Q: A glutamate juts from a helix of the target, a NIPSNAP domain-containing protein from the Terrabacteria group, into a loop of the nanobody binder.

The target sequence is: MIYRMRIYTAVPENLPAFHEFFRDWLLPVQLRHGARLVGRWETEDGRVVAVWEYDSREAYEQVEAAVRADPDARRAQEHRAGLPPLFTSREEVFMQARPGN

The starting binder is: EVQLVESGGGVVQPGGSLRLSCAASGFTFSDYFMSWVRQAPGKGPEWVSWITMTLGITFYADSVKGRFTISRDNSKNTLYLQMNSLRPEDTALYYCARDASFDDGEPYDYSSQGTLVTVSS

Co-folded model of the target and the binder:
């Protein structure tokens, strides 16, 4: 098991659009190809955090390749192009479980 | 600091070949998907090819499929594009990009400045 954390510095006025885009356009494609969402949160200082779970780094690569081949991924990117800016920065952190889980 | 530095562009005749290289530094290269992108004079950017981190899974734009081969050497932090059977319409500024995952809908984190490929007789 590996965990992948994404951290976005969101554009505050566009948070509803960011959450709607994620829920309706991004999440379904990823779930269909085997990505698992542990959770998604807003921090008190206005960041968006998502944690994904994969069986391995290789499983993550396979999921992303399958998503890239899916026409709904292209449709999501086309839809994204018509949205206002959603975030100003993004980060990615790979993690492993430690005692207490 | 993240850096992507490409090389290998130049002038070739139709039917010729070129190999582009992209040297990466300032990040763990093997943790990222990578792409080649091109921009022809007077046109918008066109995605060319993409490769996974370690599994060697690749995708190509229809316009280059069968002629171009993307590869990477993670021990050298280098991305490659082998371009064969070049045509005048392949003339463009070619740049490499650190590709992002799908999970936010934005394609690239960082891009190189580009190297010019000119295909003409």
């Amino acid at each position: 098991m590996i965990y992948r954390m994404r951290i976005y510095t969101a554009v505050p006025e566009n948070l509803p659009a960011f959450h709607e885009f994620f829920r309706d356009w991004l999440l379904p494609v990823q779930l269909r190809h085997g990505a698992r969402l542990v959770g998604r949160w807003e921090t008190e200082d206005g960041r968006v955090v998502a944690v994904w779970e994969y069986d391995s780094r290789e499983a993550y690569e396979q999921v992303e390749a399958a998503v890239r081949a899916d026409p709904d991924a292209r449709r999501a990117q086309e839809h994204r192009a018509g949205l206002p800016p959603l975030f100003t920065s993004r980060e990615e952190v790979f993690m492993q479980a430690r005692p207490g889980n | 600091e993240v850096q992507l530095v490409e090389s290998g562009g130049g002038v070739v005749q139709p039917g010729g070949s070129l190999r582009l290289s992209c040297a990466a530094s300032g990040f763990t290269f093997s943790d990222y998907f990578m792409s080649w992108v091109r921009q022809a004079p007077g046109k918008g950017p066109e995605w060319v090819s993409w490769i996974t981190m370690t599994l060697g899974i690749t995708f190509y734009a229809d316009s280059v499929k069968g002629r171009f081969t993307i590869s990477r050497d993670n021990s050298k932090n280098t991305l490659y594009l082998q371009m064969n059977s070049l045509r005048p319409e392949d003339t463009a500024l070619y740049y490499c990009a650190r590709d992002a995952s799908f999970d936010d809908g934005e394609p690239y984190d960082y891009s190189s400045q580009g190297t010019l490929v000119t295909v003409s007789s």

How do they meet?

A: All structures and binding effects here are computed rather than measured. Numbering runs sequentially along each chain, not by an antibody scheme. That glutamate, target Glu61, hydrogen-bonds to binder residues 52 to 55. Binder Phe102 lies in a largely nonpolar patch, while binder Asp103, Asp104, Glu106 and Asp109 pair with target arginines.

Q: The first step gives the binder isoleucine in place of Thr52, lysine in place of Leu55 and arginine in place of Tyr108. What is the consequence?

A: Greatly reduced predicted binding, so the start remains the working design. Isoleucine lacks the hydroxyl that bonds to target Glu61, and lysine loses leucine's contacts with target Glu58, Glu61 and Gln62. Binder Arg108 keeps the backbone bond to target Arg90.

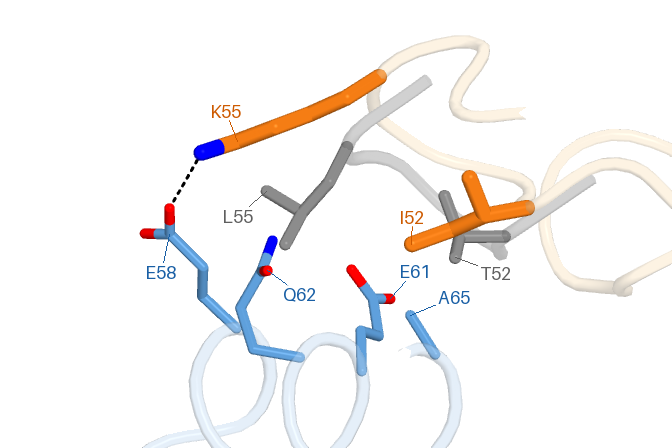
Lysine in place of Leu55 and isoleucine in place of Thr52 near target Glu61, with old side chains gray, new ones orange and target residues blue. Each close-up shows one of several predicted models, with close polar atoms joined by dashes; the text counts only contacts that most of the models share.

Q: How do methionine in place of Phe33 and arginine in place of Ala100 alter the interaction?

A: They leave it essentially unaltered in the prediction and are not kept. Arginine gains a salt bridge to target Glu92, while methionine trades target Tyr60 and Glu61 for Arg68. Gains and losses may cancel.

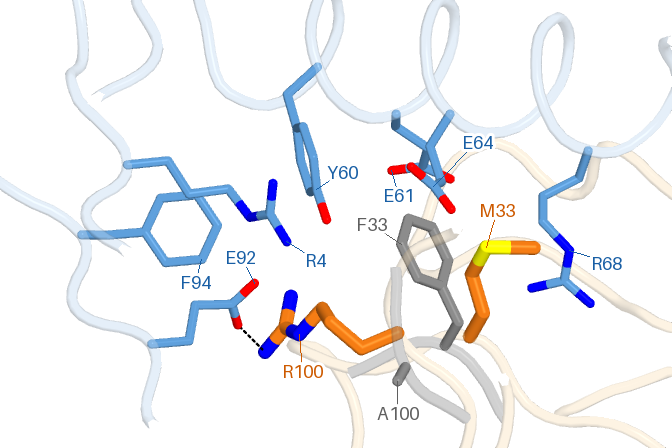
Methionine in place of Phe33 and arginine in place of Ala100, near target Tyr60, Arg68 and Glu92.

Q: With serine in place of Thr52 and proline in place of Phe102, would the binder lose grip?

A: No, its predicted grip stays about the same, and neither is adopted. Serine preserves the hydrogen bond to target Glu61. Proline retains only target Val67 from phenylalanine's broad patch; the contacts don't explain why that costs so little.

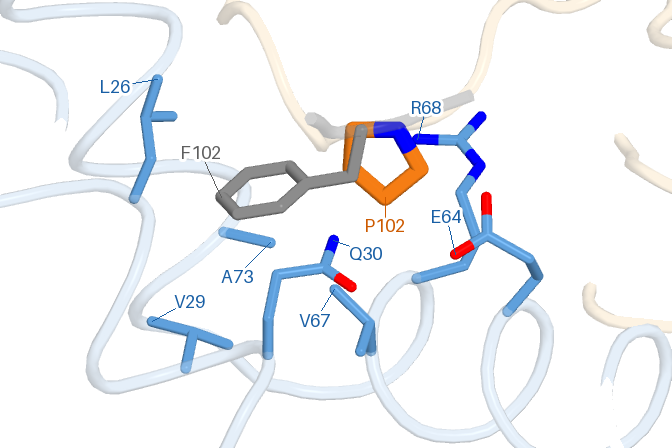
Proline in place of Phe102, near target Leu26, Val29 and Val67.

Q: Would asparagine in place of Leu55 and alanine in place of Asp104 make it hold more firmly?

A: No, less firmly, the prediction says. Asparagine makes no lasting contact. Alanine still touches target Phe87 but, lacking a carboxylate, loses the salt bridges to target Arg6 and Arg90 and the hydrogen bond to target Tyr8.

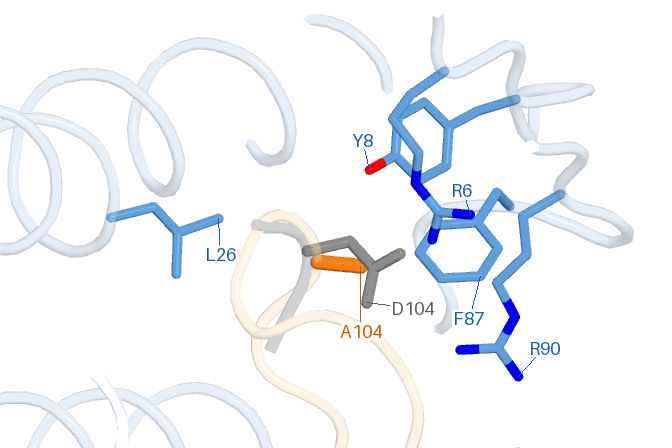
Alanine in place of Asp104, near target Arg6, Tyr8 and Arg90.

Q: What follows from lysine in place of Met53 and methionine in place of Glu106?

A: Enhanced predicted binding, and this becomes the working design. Lysine keeps the backbone bond to target Glu61 and adds a salt bridge to target Glu92. Methionine stays against target Phe87 but gives up the bridge to target Arg80. A positive charge among glutamates plausibly helps, though neither substitution is tested alone.

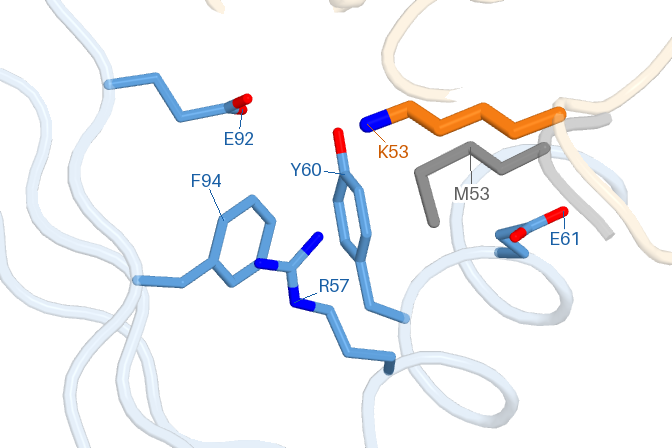
Lysine in place of Met53, near target Tyr60, Glu61 and Glu92.

Q: How does the interaction respond to serine in place of Thr52, histidine in place of Thr54 and isoleucine in place of Pro107?

A: It is predicted to be enhanced, and all three carry forward. Serine, like threonine, only grazes target Glu61, while histidine swaps a side-chain hydrogen bond to that glutamate for packing. Isoleucine rests against target Gln77, which proline hardly reaches. Their separate shares are unknown.

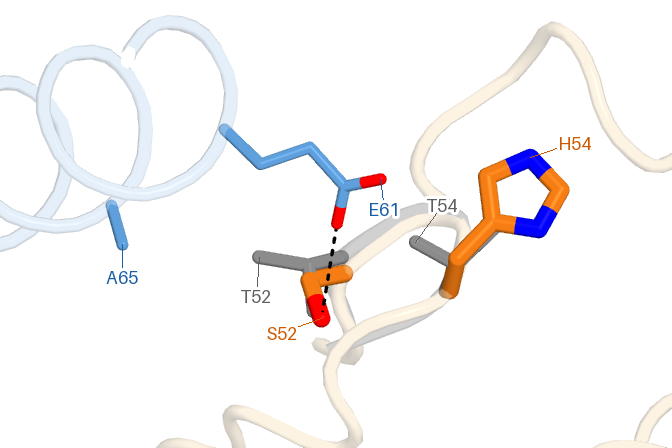
Histidine in place of Thr54 and serine in place of Thr52, near target Glu61 and Ala65.

Q: Would arginine in place of Ser101 and glutamine in place of Asp103 loosen the grip?

A: No, the modelled grip tightens, and both join the working design. Serine's hydrogen bonds to target Arg4 and Arg6 give way to salt bridges with target Glu64 and Glu92, although arginine sits near like charges. Glutamine loses aspartate's bridges to those target arginines but hydrogen-bonds to target Arg4 and Gln30. The pair may suit this patch of mixed charge.

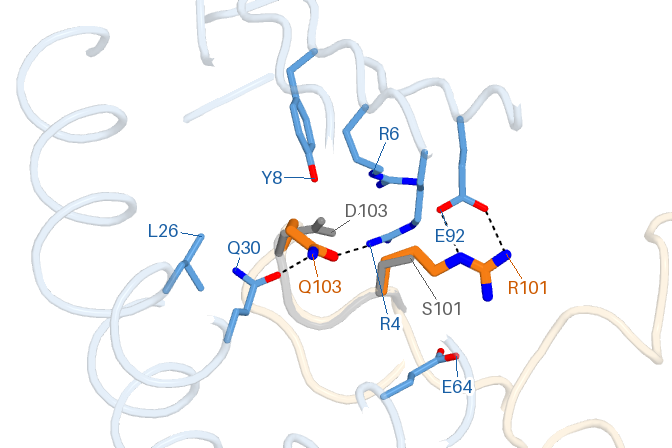
Glutamine in place of Asp103 and arginine in place of Ser101, near target Arg4, Gln30, Glu64 and Glu92.

Q: With aspartate in place of Met106 and alanine in place of Asp109, would it hold more firmly?

A: No, far less firmly by prediction, with no reliable binding arrangement. Methionine only brushes the target, whereas binder Asp109 pairs with target Arg90. Alanine cannot supply that charge, which may contribute.

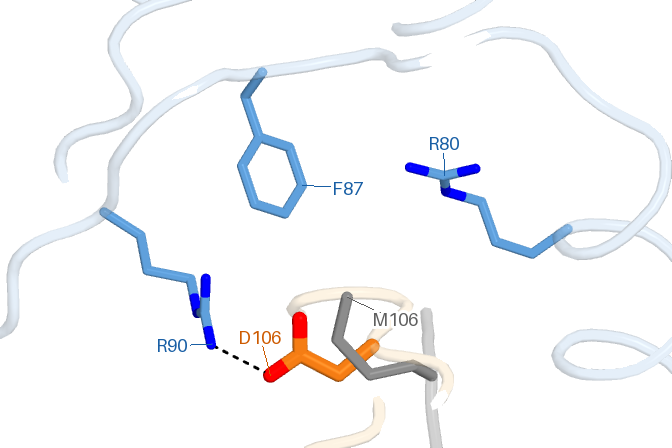
Aspartate in place of Met106, near target Arg80, Phe87 and Arg90.

Q: Summarise the effect of histidine in place of Lys53 and asparagine in place of His54.

A: Reduced predicted binding. Both keep backbone bonds to target Glu61. The new histidine touches target Tyr60 but, being mostly uncharged, lacks the salt bridge that lysine now makes with target Glu64, a possible reason for the decline.

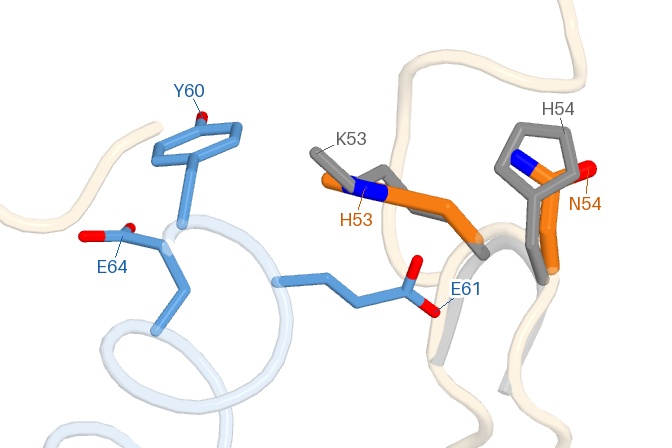
Histidine in place of Lys53 and asparagine in place of His54, near target Tyr60, Glu61 and Glu64.

Q: How do alanine in place of Phe33 and glutamine in place of Asp104 change the interaction?

A: The computed interaction is sharply diminished, and the binder's placement is uncertain. The step removes both a ring lying against target Glu61, Glu64 and Ala65 and a charge paired with target Arg6 and Arg90. Either loss could matter.

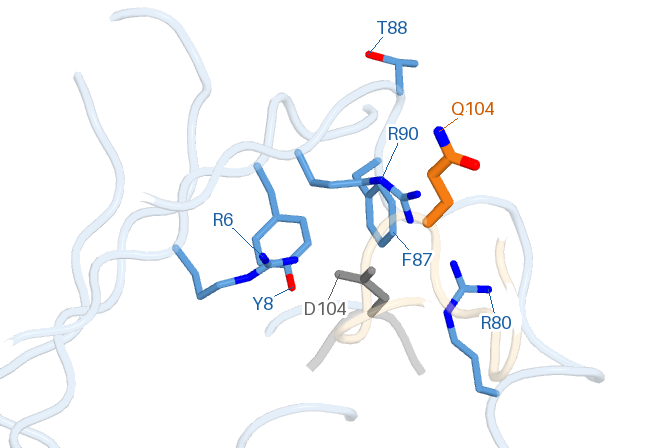
Glutamine in place of Asp104, overlaid on the earlier pose near target Arg6, Tyr8 and Arg90.

Q: Would it lose grip with methionine in place of Ile57 and histidine in place of Tyr108?

A: No, the expected grip is much the same, and the working design stands. Methionine extends isoleucine's contact with target Ala65 to target Glu61 and Gln62, while histidine loses a faint touch on target Arg68. Binder Arg101 loses its bridge to target Glu64, perhaps offsetting the added packing.

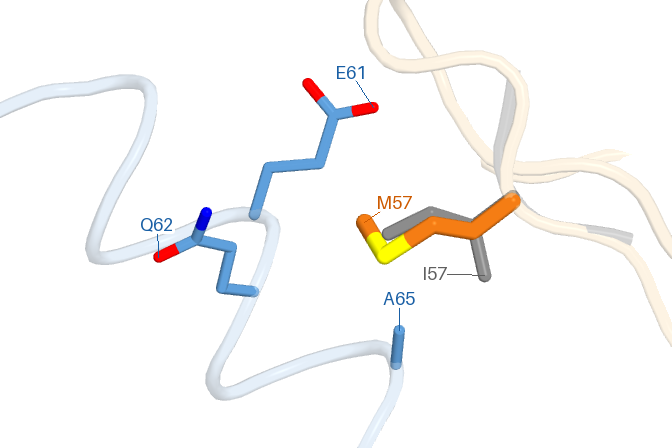
Methionine in place of Ile57, near target Glu61, Gln62 and Ala65.

Q: Would lysine in place of Ser52, glutamine in place of Gly105 and glutamine in place of Met106 give a firmer hold?

A: No, a far weaker predicted hold, without a dependable pose. Serine hydrogen-bonds to target Glu61, while glycine and methionine only skim the target. Larger side chains may crowd the serine and glycine sites, but no contacts confirm this.

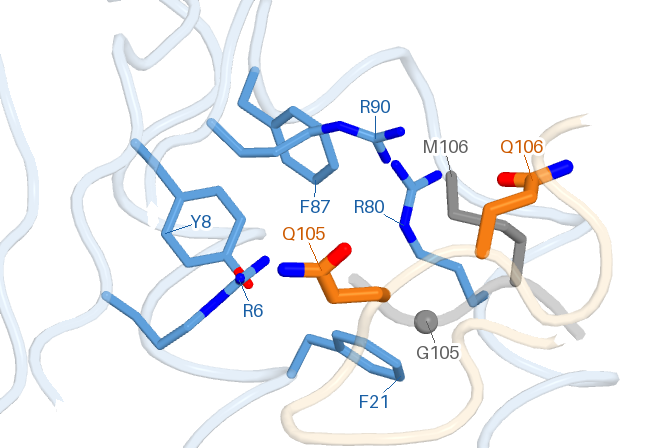
Glutamines in place of Gly105 and Met106, overlaid on the earlier pose near target Phe21, Arg80 and Phe87.

Q: What comes of arginine in place of Leu55 and phenylalanine in place of Asp104?

A: Much reduced predicted binding, with no trustworthy placement. Arginine puts a charge where leucine nestles against target Glu58, Glu61 and Gln62, and phenylalanine cannot reproduce aspartate's salt bridges. Both are plausible causes.

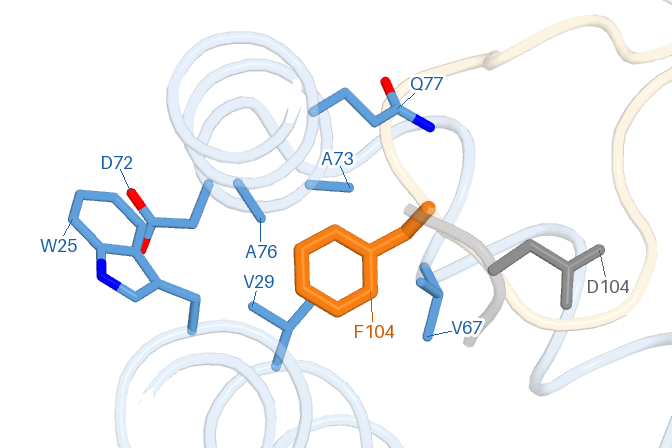
Phenylalanine in place of Asp104, overlaid on the earlier pose near target Trp25, Val29 and Val67.

Q: State how arginine in place of Ser52 and glutamate in place of Asp109 alter the interaction.

A: It is predicted to be greatly diminished. Arginine turns serine's hydrogen bond to target Glu61 into a salt bridge, but binder Lys53 loses its backbone bond there. Glutamate, though still negative, loses target Arg90. Fit seems to matter alongside charge.

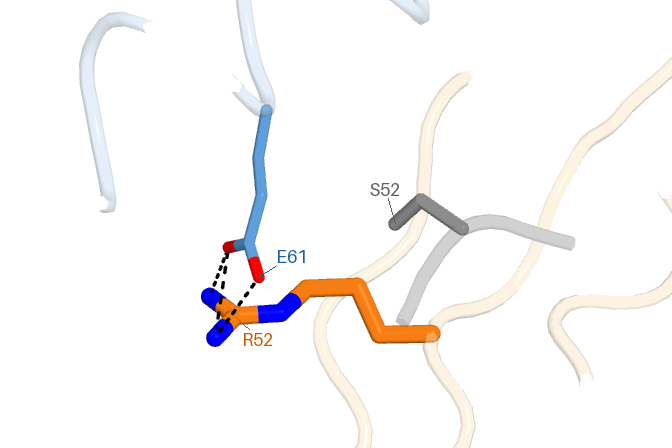
Arginine in place of Ser52, beside target Glu61.

Q: Would the grip loosen with tryptophan in place of Asp104 and threonine in place of Ile107?

A: Yes, the modelled grip loosens greatly, and the binder shifts. Tryptophan lies against target Phe21, Leu26 and Phe87, among others, but aspartate's polar bonds vanish. Threonine scarcely reaches target Gln77. The added bulk apparently fails to compensate.

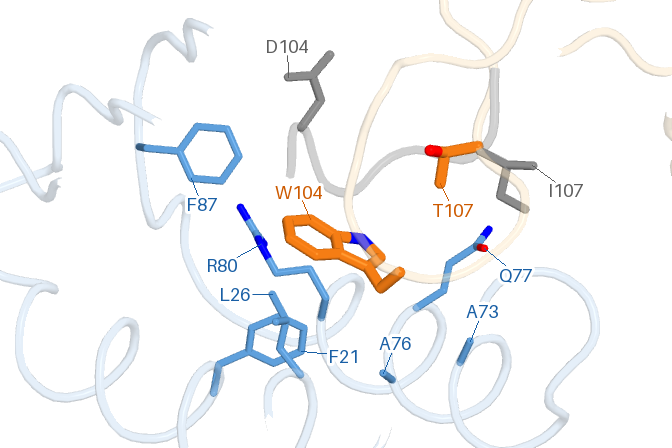
Tryptophan in place of Asp104 and threonine in place of Ile107 near target Phe21, Gln77 and Phe87, with the old binder overlaid on the new pose.

Q: With leucine in place of Arg98 and asparagine in place of Arg101, would it hold more firmly?

A: No, far less firmly, as computed. Leucine removes a like charge near target Arg90 but makes no stable contact. Asparagine hydrogen-bonds to target Arg4 and Glu92 yet forfeits the bridges to target Glu64 and Glu92. Lost attraction may outweigh relieved repulsion.

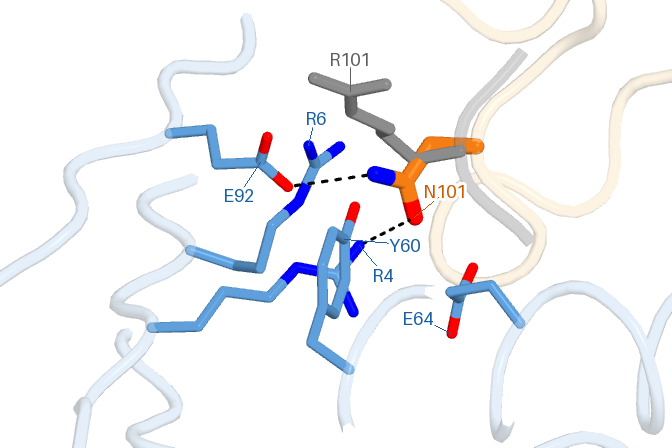
Asparagine in place of Arg101, near target Arg4, Glu64 and Glu92.

Q: What is the consequence of serine in place of Lys53 and threonine in place of Leu55?

A: Greatly reduced predicted binding. Both hydrogen-bond to target Glu61, but lysine's bridge to target Glu64 and leucine's contact with target Gln62 disappear. Binder Arg101 also loses its bridge to target Glu64. Short hydroxyl side chains seem poor replacements here.

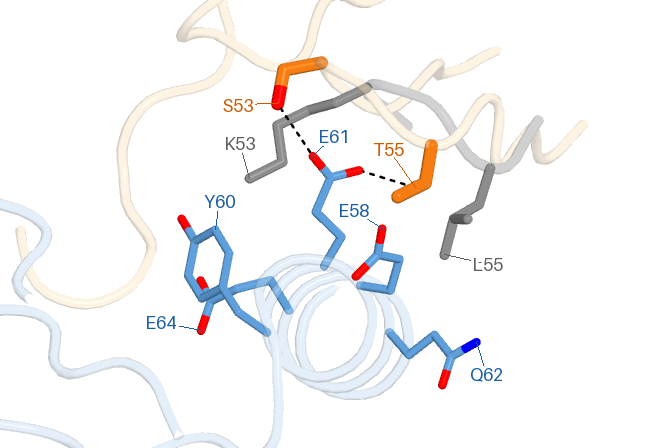
Threonine in place of Leu55 and serine in place of Lys53, near target Glu61, Gln62 and Glu64.

Q: Which design comes out best overall?

A: The working design from the seventh step, predicted to bind far better than the start, with a confidently modelled interface. It carries Ser52, Lys53, His54, Arg101, Gln103, Met106 and Ile107.

Its sequence is: EVQLVESGGGVVQPGGSLRLSCAASGFTFSDYFMSWVRQAPGKGPEWVSWISKHLGITFYADSVKGRFTISRDNSKNTLYLQMNSLRPEDTALYYCARDARFQDGMIYDYSSQGTLVTVSS

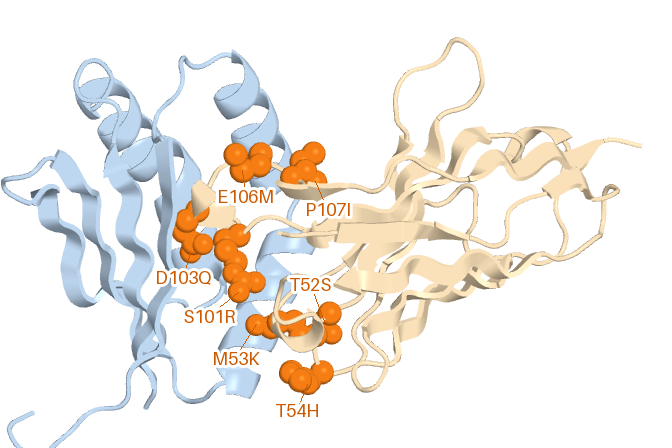
The final complex, with the target pale blue, the binder pale orange and side chains that differ from the start as orange spheres.

Q: What does this target want from a binder?

A: Substitutions come in groups, so individual preferences are inferred. Around target Glu61, the predictions favor a small hydroxyl side chain at binder position 52, leucine at 55 and backbone hydrogen bonds from that loop. They favor long positive side chains at binder positions 53 and 101, toward target Glu64 and Glu92, and aspartates at binder positions 104 and 109, toward target Arg90, with the former also reaching target Arg6 and Tyr8.

Binder His54, Gln103 and Ile107 accompany predicted gains, while binder positions 57 and 102 tolerate the replacements tried. The predictions argue against bulk at binder position 52, polar or charged replacements for binder Leu55, and trading the charges at binder positions 53, 101, 104 and 109 for neutral side chains.